Interviewer: The target is a toxin from Sphingomonadaceae: MTPVELSEAADTDIEEILLYGIERFGVETAEAYVRGFDDCFDLISDHPAIGAVHETVRPPIHSLPHGSHRIYYDVLPDRIVVRRVLHKAMDVERWL

The starting nanobody, numbered sequentially along its chain, is: EVQLVESGGRLVRTGGSLRLSCAASGYDEKNYIMGWFRQAPGKEREVVAAIRSRNDSTWYADSVKGRFTISRDNAKNTVYLQMNSLKPEDTAVYYCARGVDYGGRPIRPRLFLYWGQGTQVTVSS

This is the structural model for those sequences.
């Protein structure tokens, strides 16, 4: 399994998703949704190349969907770094 | 609904030991973080120790490293804080808390969504 590391920006993204979800949908729903990112990170750890490649971003970056968000990550020789977790409607070039 | 009840807080002498317990109910089998926090009079609440349910990895505040140990008994749905070599500055209300574990940094206080009512620890001279 390739280790998965979250950047500070990605950690902050997920915390904001949690807080937004609590306000809109309640604690239990938001908690379950955010916990689902851990399952996605396990999947990426097992299959680093599983995400779609975004060649318009330089250097190119992988992404994997979860609910209304996409996980953007880099595959490095010895680890995977999750760079951002962004809502699907967000412009990837502006926010990466 | 997750409910957390702390117990074991009492008056102890400097150098003494004490074990706090946190009984959890409304159990959720998914990954979570358990934490112990404390708040001294007139001070902000601070994290003391945390443990991940997924792999039992632990984190400790520098002020308590080597003196305090956090542990879990999954069969009893209970988290413990063993406190050794107690000092007057450890006097505080101690809170058990449960947080969301998404595989990120475990010590982000806003991730702790469920809190107990607290148990008082007083360390005398």
């Amino acid at each position: 399994m390739t280790p998965v590391e979250l950047s500070e920006a990605a950690d902050t993204d997920i915390e904001e998703i949690l807080l937004y979800g609590i306000e809109r949908f309640g604690v239990e729903t938001a908690e379950a949704y955010v916990r689902g990112f851990d399952d996605c990170f396990d999947l990426i750890s097992d299959h680093p190349a599983i995400g779609a490649v975004h060649e318009t971003v330089r250097p190119p970056i992988h992404s994997l969907p979860h609910g209304s968000h996409r996980i953007y990550y880099d595959v490095l020789p010895d680890r995977i770094v999750v760079r951002r977790v962004l809502h699907k409607a967000m412009d990837v070039e502006r926010w990466l | 609904e997750v409910q957390l009840v702390e117990s074991g807080g009492r008056l102890v002498r400097t150098g003494g030991s004490l074990r706090l317990s946190c009984a959890a109910s409304g159990y959720d089998e998914k990954n979570y973080i358990m934490g112990w926090f404390r708040q001294a009079p007139g001070k902000e609440r601070e994290v003391v120790a945390a443990i991940r349910s997924r792999n039992d990895s632990t984190w400790y505040a520098d002020s308590v490293k080597g003196r305090f140990t956090i542990s879990r008994d999954n069969a009893k749905n209970t988290v413990y804080l063993q406190m050794n070599s107690l000092k007057p500055e450890d006097t505080a209300v101690y809170y058990c808390a449960r947080g969301v574990d998404y595989g990120g940094r475990p010590i982000r206080p806003r991730l702790f969504l469920y809190w107990g009512q607290g148990t008082q620890v007083t360390v005398s001279s």

Designer: All structures and changes in binding here are computed, not measured.

Interviewer: What does Arg54Lys do in the binder's CDR2 loop?

Designer: It ranks better and becomes the incumbent. Arginine forms a salt bridge with target Asp38, while lysine pairs with both Asp38 and Asp42, probably making better use of this acidic patch. Binder Arg52 also gains a bridge to target Asp38, though some CDR3 contacts are lost.

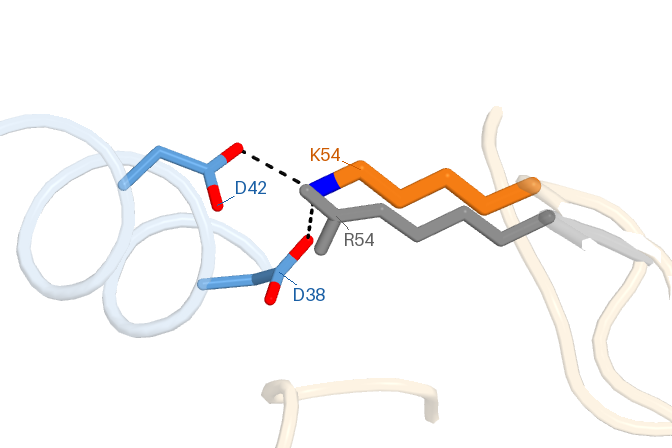
Arg54Lys is shown with the old side chain gray, the new one orange, and target Asp38 and Asp42 blue. Each close-up shows one of several predicted models, with close polar atoms joined by dashes; only those that persist from model to model count as bonds in the text.

Interviewer: And Tyr102Trp, in CDR3?

Designer: That candidate ranks lower. Tyrosine lies against target Leu6, Asp11, Ile14 and Val34, hydrogen-bonds to Asp11, and shares a backbone hydrogen bond with Asp38. Tryptophan still bonds to Asp11 but loses Leu6 and the backbone bond, suggesting that the larger ring fits less well.

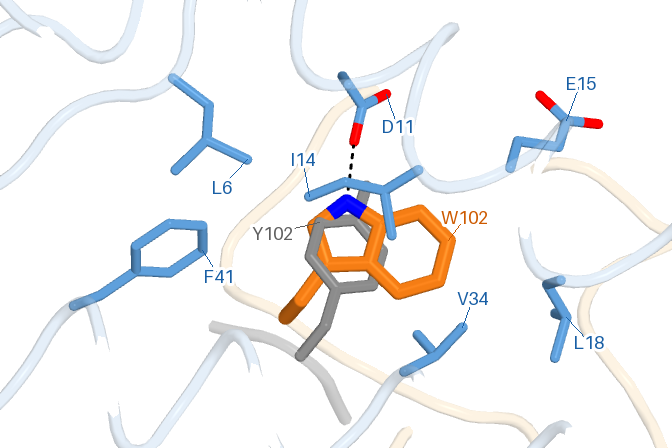
Tyr102Trp is shown with target Leu6, Asp11, Ile14 and Val34.

Interviewer: What about Tyr102Phe?

Designer: It is a far poorer predicted binder. The ring still meets target Ile14 and Val34, but the hydrogen bonds to Asp11 and the Asp38 backbone disappear, as do the CDR2 salt bridges to Asp38. Tyrosine's hydroxyl may help anchor the whole arrangement.

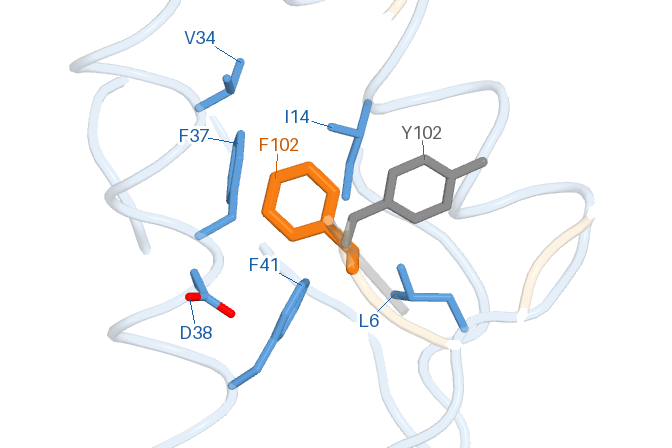
Tyr102Phe appears near target Ile14, Val34 and Asp38, with the old binder overlaid on the new pose.

Interviewer: How does Arg98His fare, in CDR3?

Designer: The calculation disfavors it. Arginine forms a salt bridge with target Glu31, despite lying near the positive Arg35. The shorter, mostly neutral histidine only grazes them. Contacts shift elsewhere too, so the lost bridge may not be the cause.

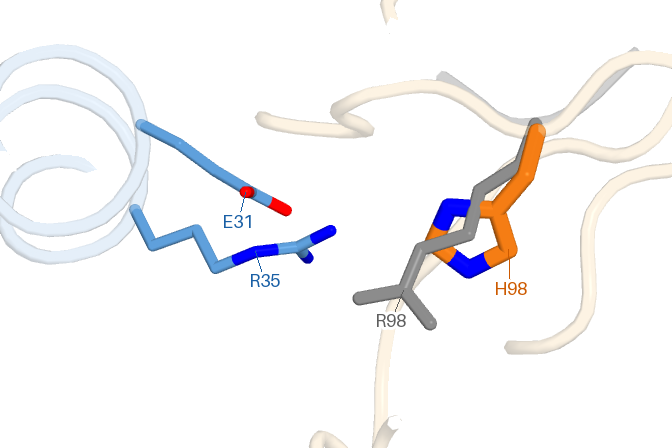
Arg98His is shown beside target Glu31 and Arg35.

Interviewer: What happens with Leu113Asp, toward the end of CDR3?

Designer: It ranks far worse. Leucine rests against target Ile22, and a charged side chain plausibly suits that hydrophobic surface poorly. The candidate has no reliably predicted pose, so its new contacts are unknown.

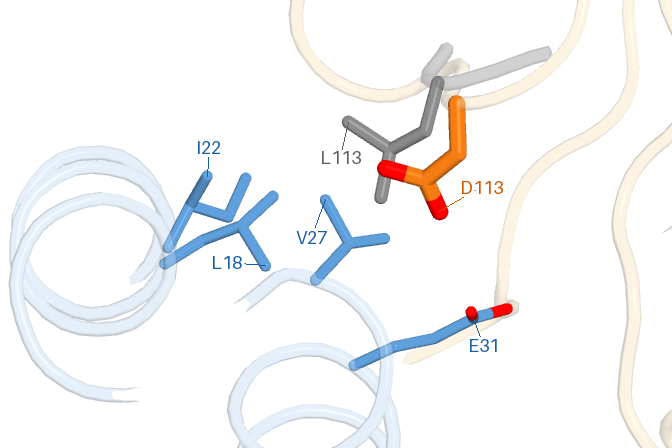
Leu113Asp is overlaid on the earlier pose, near target Leu18, Ile22, Val27 and Glu31.

Interviewer: And Tyr102Val?

Designer: This swap is strongly disfavored. Valine makes hydrophobic contact with target Ile14, Val34 and Phe41 but gives up Leu6 and Asp11. Like phenylalanine, it lacks the Asp11 hydrogen bond, which may explain why both fall further than tryptophan.

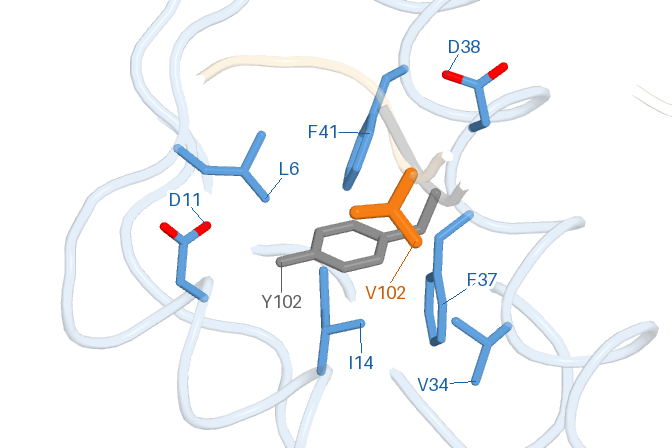
Tyr102Val is shown among target Asp11, Ile14, Val34 and Phe41.

Interviewer: What does Val100Leu do, nearby in CDR3?

Designer: It makes a much poorer predicted binder. Valine nestles against target Leu18, Glu31 and Val34. Leucine keeps those and adds Arg35, while binder Arg52 loses its salt bridge. I infer that the extra bulk disturbs a close fit.

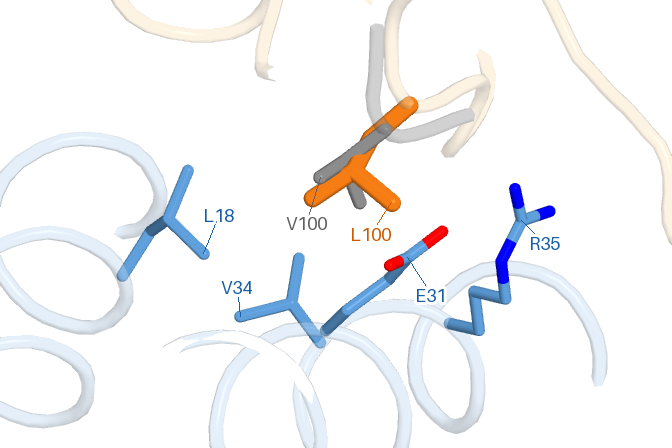
Val100Leu appears with target Leu18, Glu31, Val34 and Arg35.

Interviewer: How about Leu113Glu?

Designer: It ranks far lower. As with aspartate, no trustworthy pose emerges. Extra length does not rescue an acid here, consistent with a preference for leucine's nonpolar contact with target Ile22.

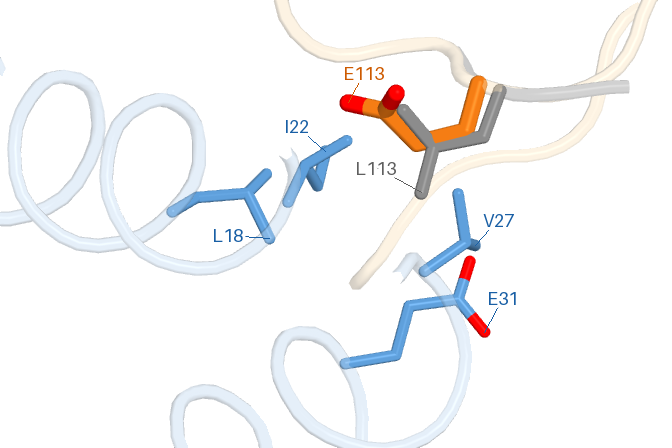
Leu113Glu is shown near target Leu18, Ile22, Val27 and Glu31.

Interviewer: And Val100Arg?

Designer: The calculation strongly disfavors it. Its placement is too uncertain to read contacts from, but a long, charged side chain probably fits badly where valine meets target Leu18 and Val34.

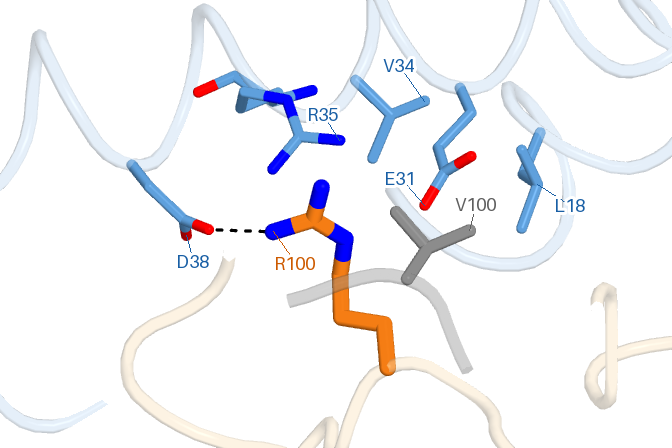
Val100Arg is drawn with target Leu18, Glu31, Val34, Arg35 and Asp38.

Interviewer: What comes of Gly104Asp, also in CDR3?

Designer: That candidate ranks much worse. Glycine just brushes target Leu6 and Asp11, and aspartate finds no lasting partner. Binder Arg52 loses its bridge, and binder Arg108 its hydrogen bond to target Thr12. The loop may need glycine's flexibility, or the acidic surface may repel the new charge.

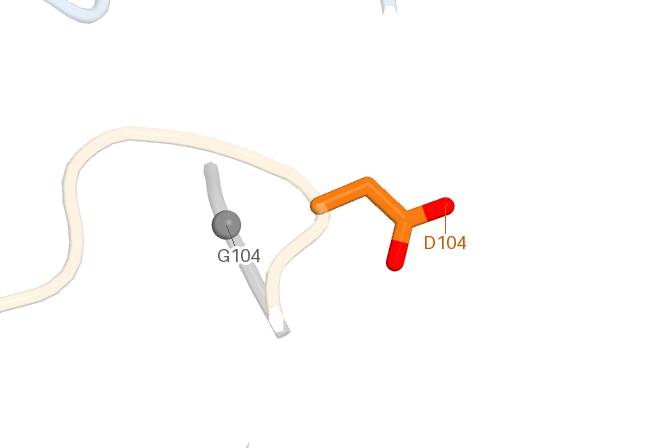
Gly104Asp is shown with the old binder overlaid on the new pose and no target residue close enough to draw.

Interviewer: What about Arg110Glu, in the same loop?

Designer: It ranks worse. Arginine lies against target Glu15 and Leu19 and forms a salt bridge with Glu15. Glutamate puts a negative charge beside that acid, presumably turning attraction into repulsion.

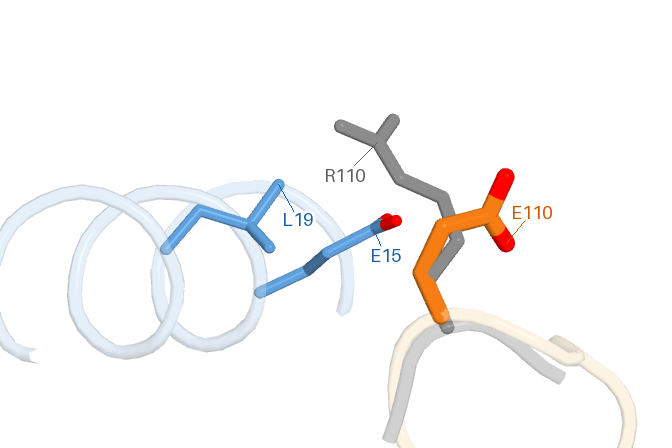
Arg110Glu appears beside target Glu15 and Leu19.

Interviewer: And Asn55Asp, in CDR2?

Designer: It is a far better predicted binder, and the swap joins Arg54Lys in the incumbent. Neither asparagine nor aspartate touches the target consistently, so the contacts do not explain the gain.

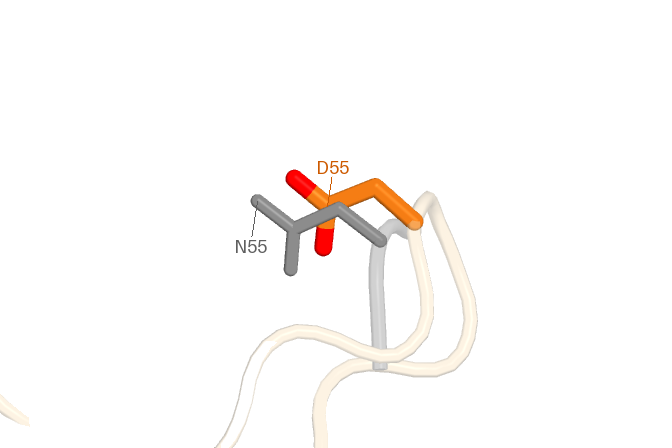
Asn55Asp is shown with no target residue near enough to draw.

Interviewer: How does Arg98Asn compare with that incumbent?

Designer: It ranks about level, so arginine stays. Asparagine gives up both the bridge to target Glu31 and the like-charge encounter with Arg35, which may offset each other. That leaves histidine's earlier drop without a clear explanation.

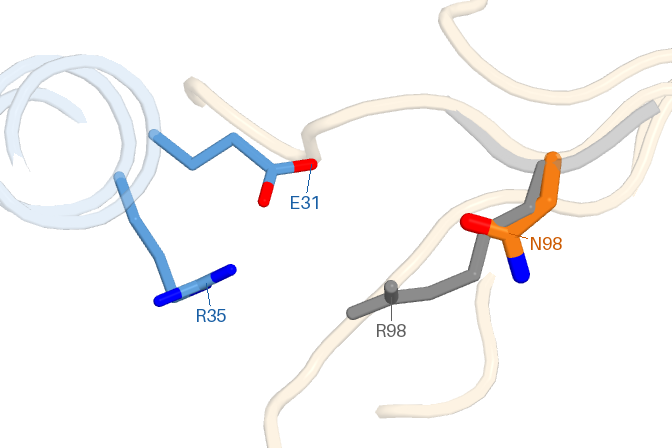
Arg98Asn is drawn with target Glu31 and Arg35.

Interviewer: What does Arg108Tyr do, in CDR3?

Designer: The ranking is essentially unchanged, and the swap is not kept. Arginine touches target Asp11, hydrogen-bonds to Thr12 and pairs with Glu15. Tyrosine instead rests on Asp11 and hydrogen-bonds to it, apparently an even trade.

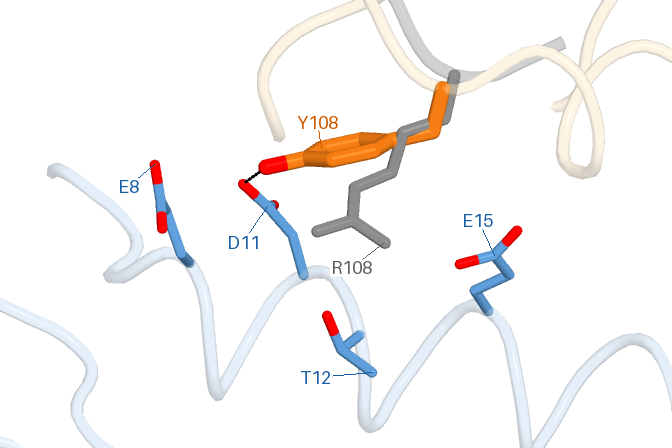
Arg108Tyr is shown with target Glu8, Asp11, Thr12 and Glu15.

Interviewer: And Pro106Arg, in that loop too?

Designer: This candidate ranks higher and becomes the incumbent. Proline has no stable contact, whereas arginine hydrogen-bonds to the backbone of target Leu6 and Ser7, lies along Glu8 and Asp11, and forms a salt bridge with Asp11. Its reach and charge seem to suit this acidic stretch. Binder Arg110 also picks up a bridge to target Glu15.

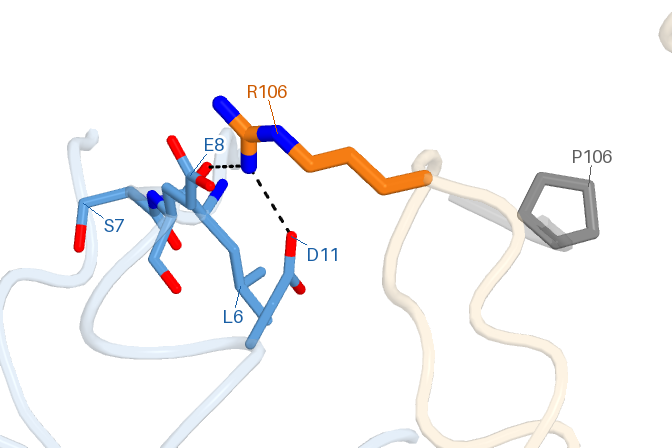
Pro106Arg appears near target Leu6, Ser7, Glu8 and Asp11, with the old binder overlaid on the new pose.

Interviewer: What happens with Arg106Leu?

Designer: It ranks lower. Leucine only skims target Asp11, and the salt bridge and backbone bonds vanish. This suggests that arginine's polar contacts matter, beyond simply replacing proline.

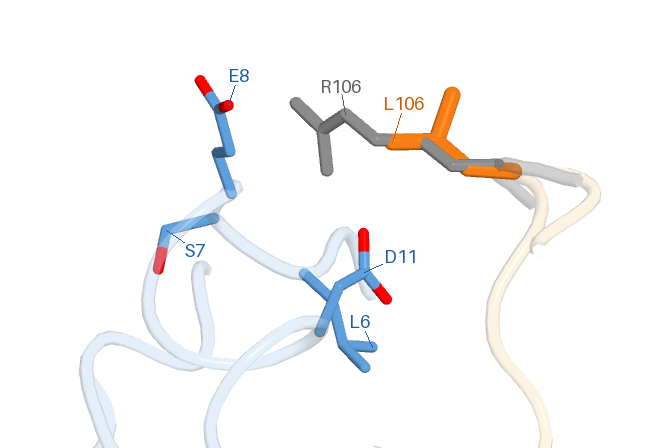
Arg106Leu is shown with target Leu6, Ser7, Glu8 and Asp11.

Interviewer: How does Arg110Glu fare on this incumbent?

Designer: It ranks far worse. Like charges again replace the bridge to target Glu15. This time binder Arg52 and Tyr102 also lose their bonds to target Asp38, which may deepen the penalty despite new hydrogen bonds elsewhere.

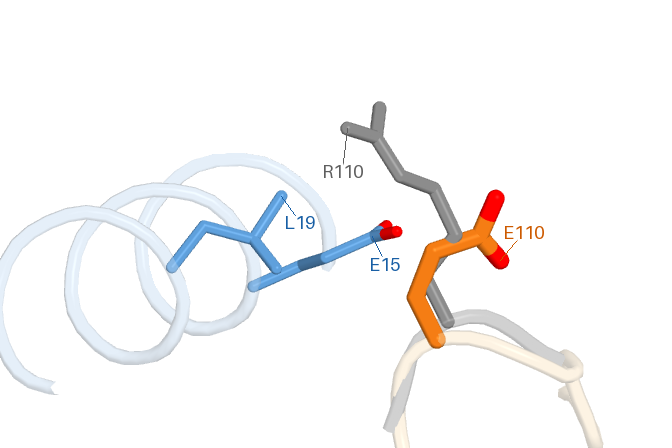
Arg110Glu is drawn with target Glu15 and Leu19.

Interviewer: Which design ranks best overall?

Designer: Arg54Lys/Asn55Asp/Pro106Arg is a far better predicted binder than the start, with a confidently modelled interface. Its sequence is: EVQLVESGGRLVRTGGSLRLSCAASGYDEKNYIMGWFRQAPGKEREVVAAIRSKDDSTWYADSVKGRFTISRDNAKNTVYLQMNSLKPEDTAVYYCARGVDYGGRRIRPRLFLYWGQGTQVTVSS

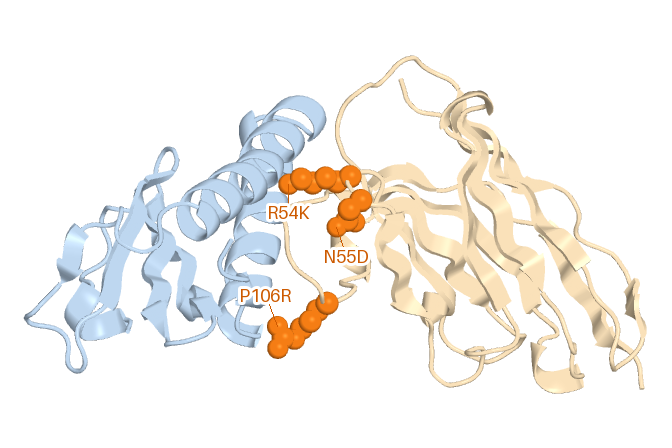
The whole complex has the target pale blue, the binder pale orange, and side chains that differ from the start as orange spheres.

Interviewer: What does this target want from a binder?

Designer: The predictions favor a closely fitted hydrophobic center with positive charges around it. In the center, the binder does best with compact Val100 against target Leu18 and Val34, nonpolar Leu113 against target Ile22, and Tyr102 offering both a ring and a hydrogen bond to target Asp11.

Around it, binder Lys54 pairs with target Asp38 and Asp42, binder Arg106 with target Asp11, and binder Arg110 with target Glu15. Aspartate is favored at binder position 55 for reasons the contacts leave open, while 98 tolerates asparagine and 108 tolerates tyrosine.

The calculation argues against larger side chains at binder position 100, replacing Tyr102, histidine at 98, and acids at 104, 110 or 113.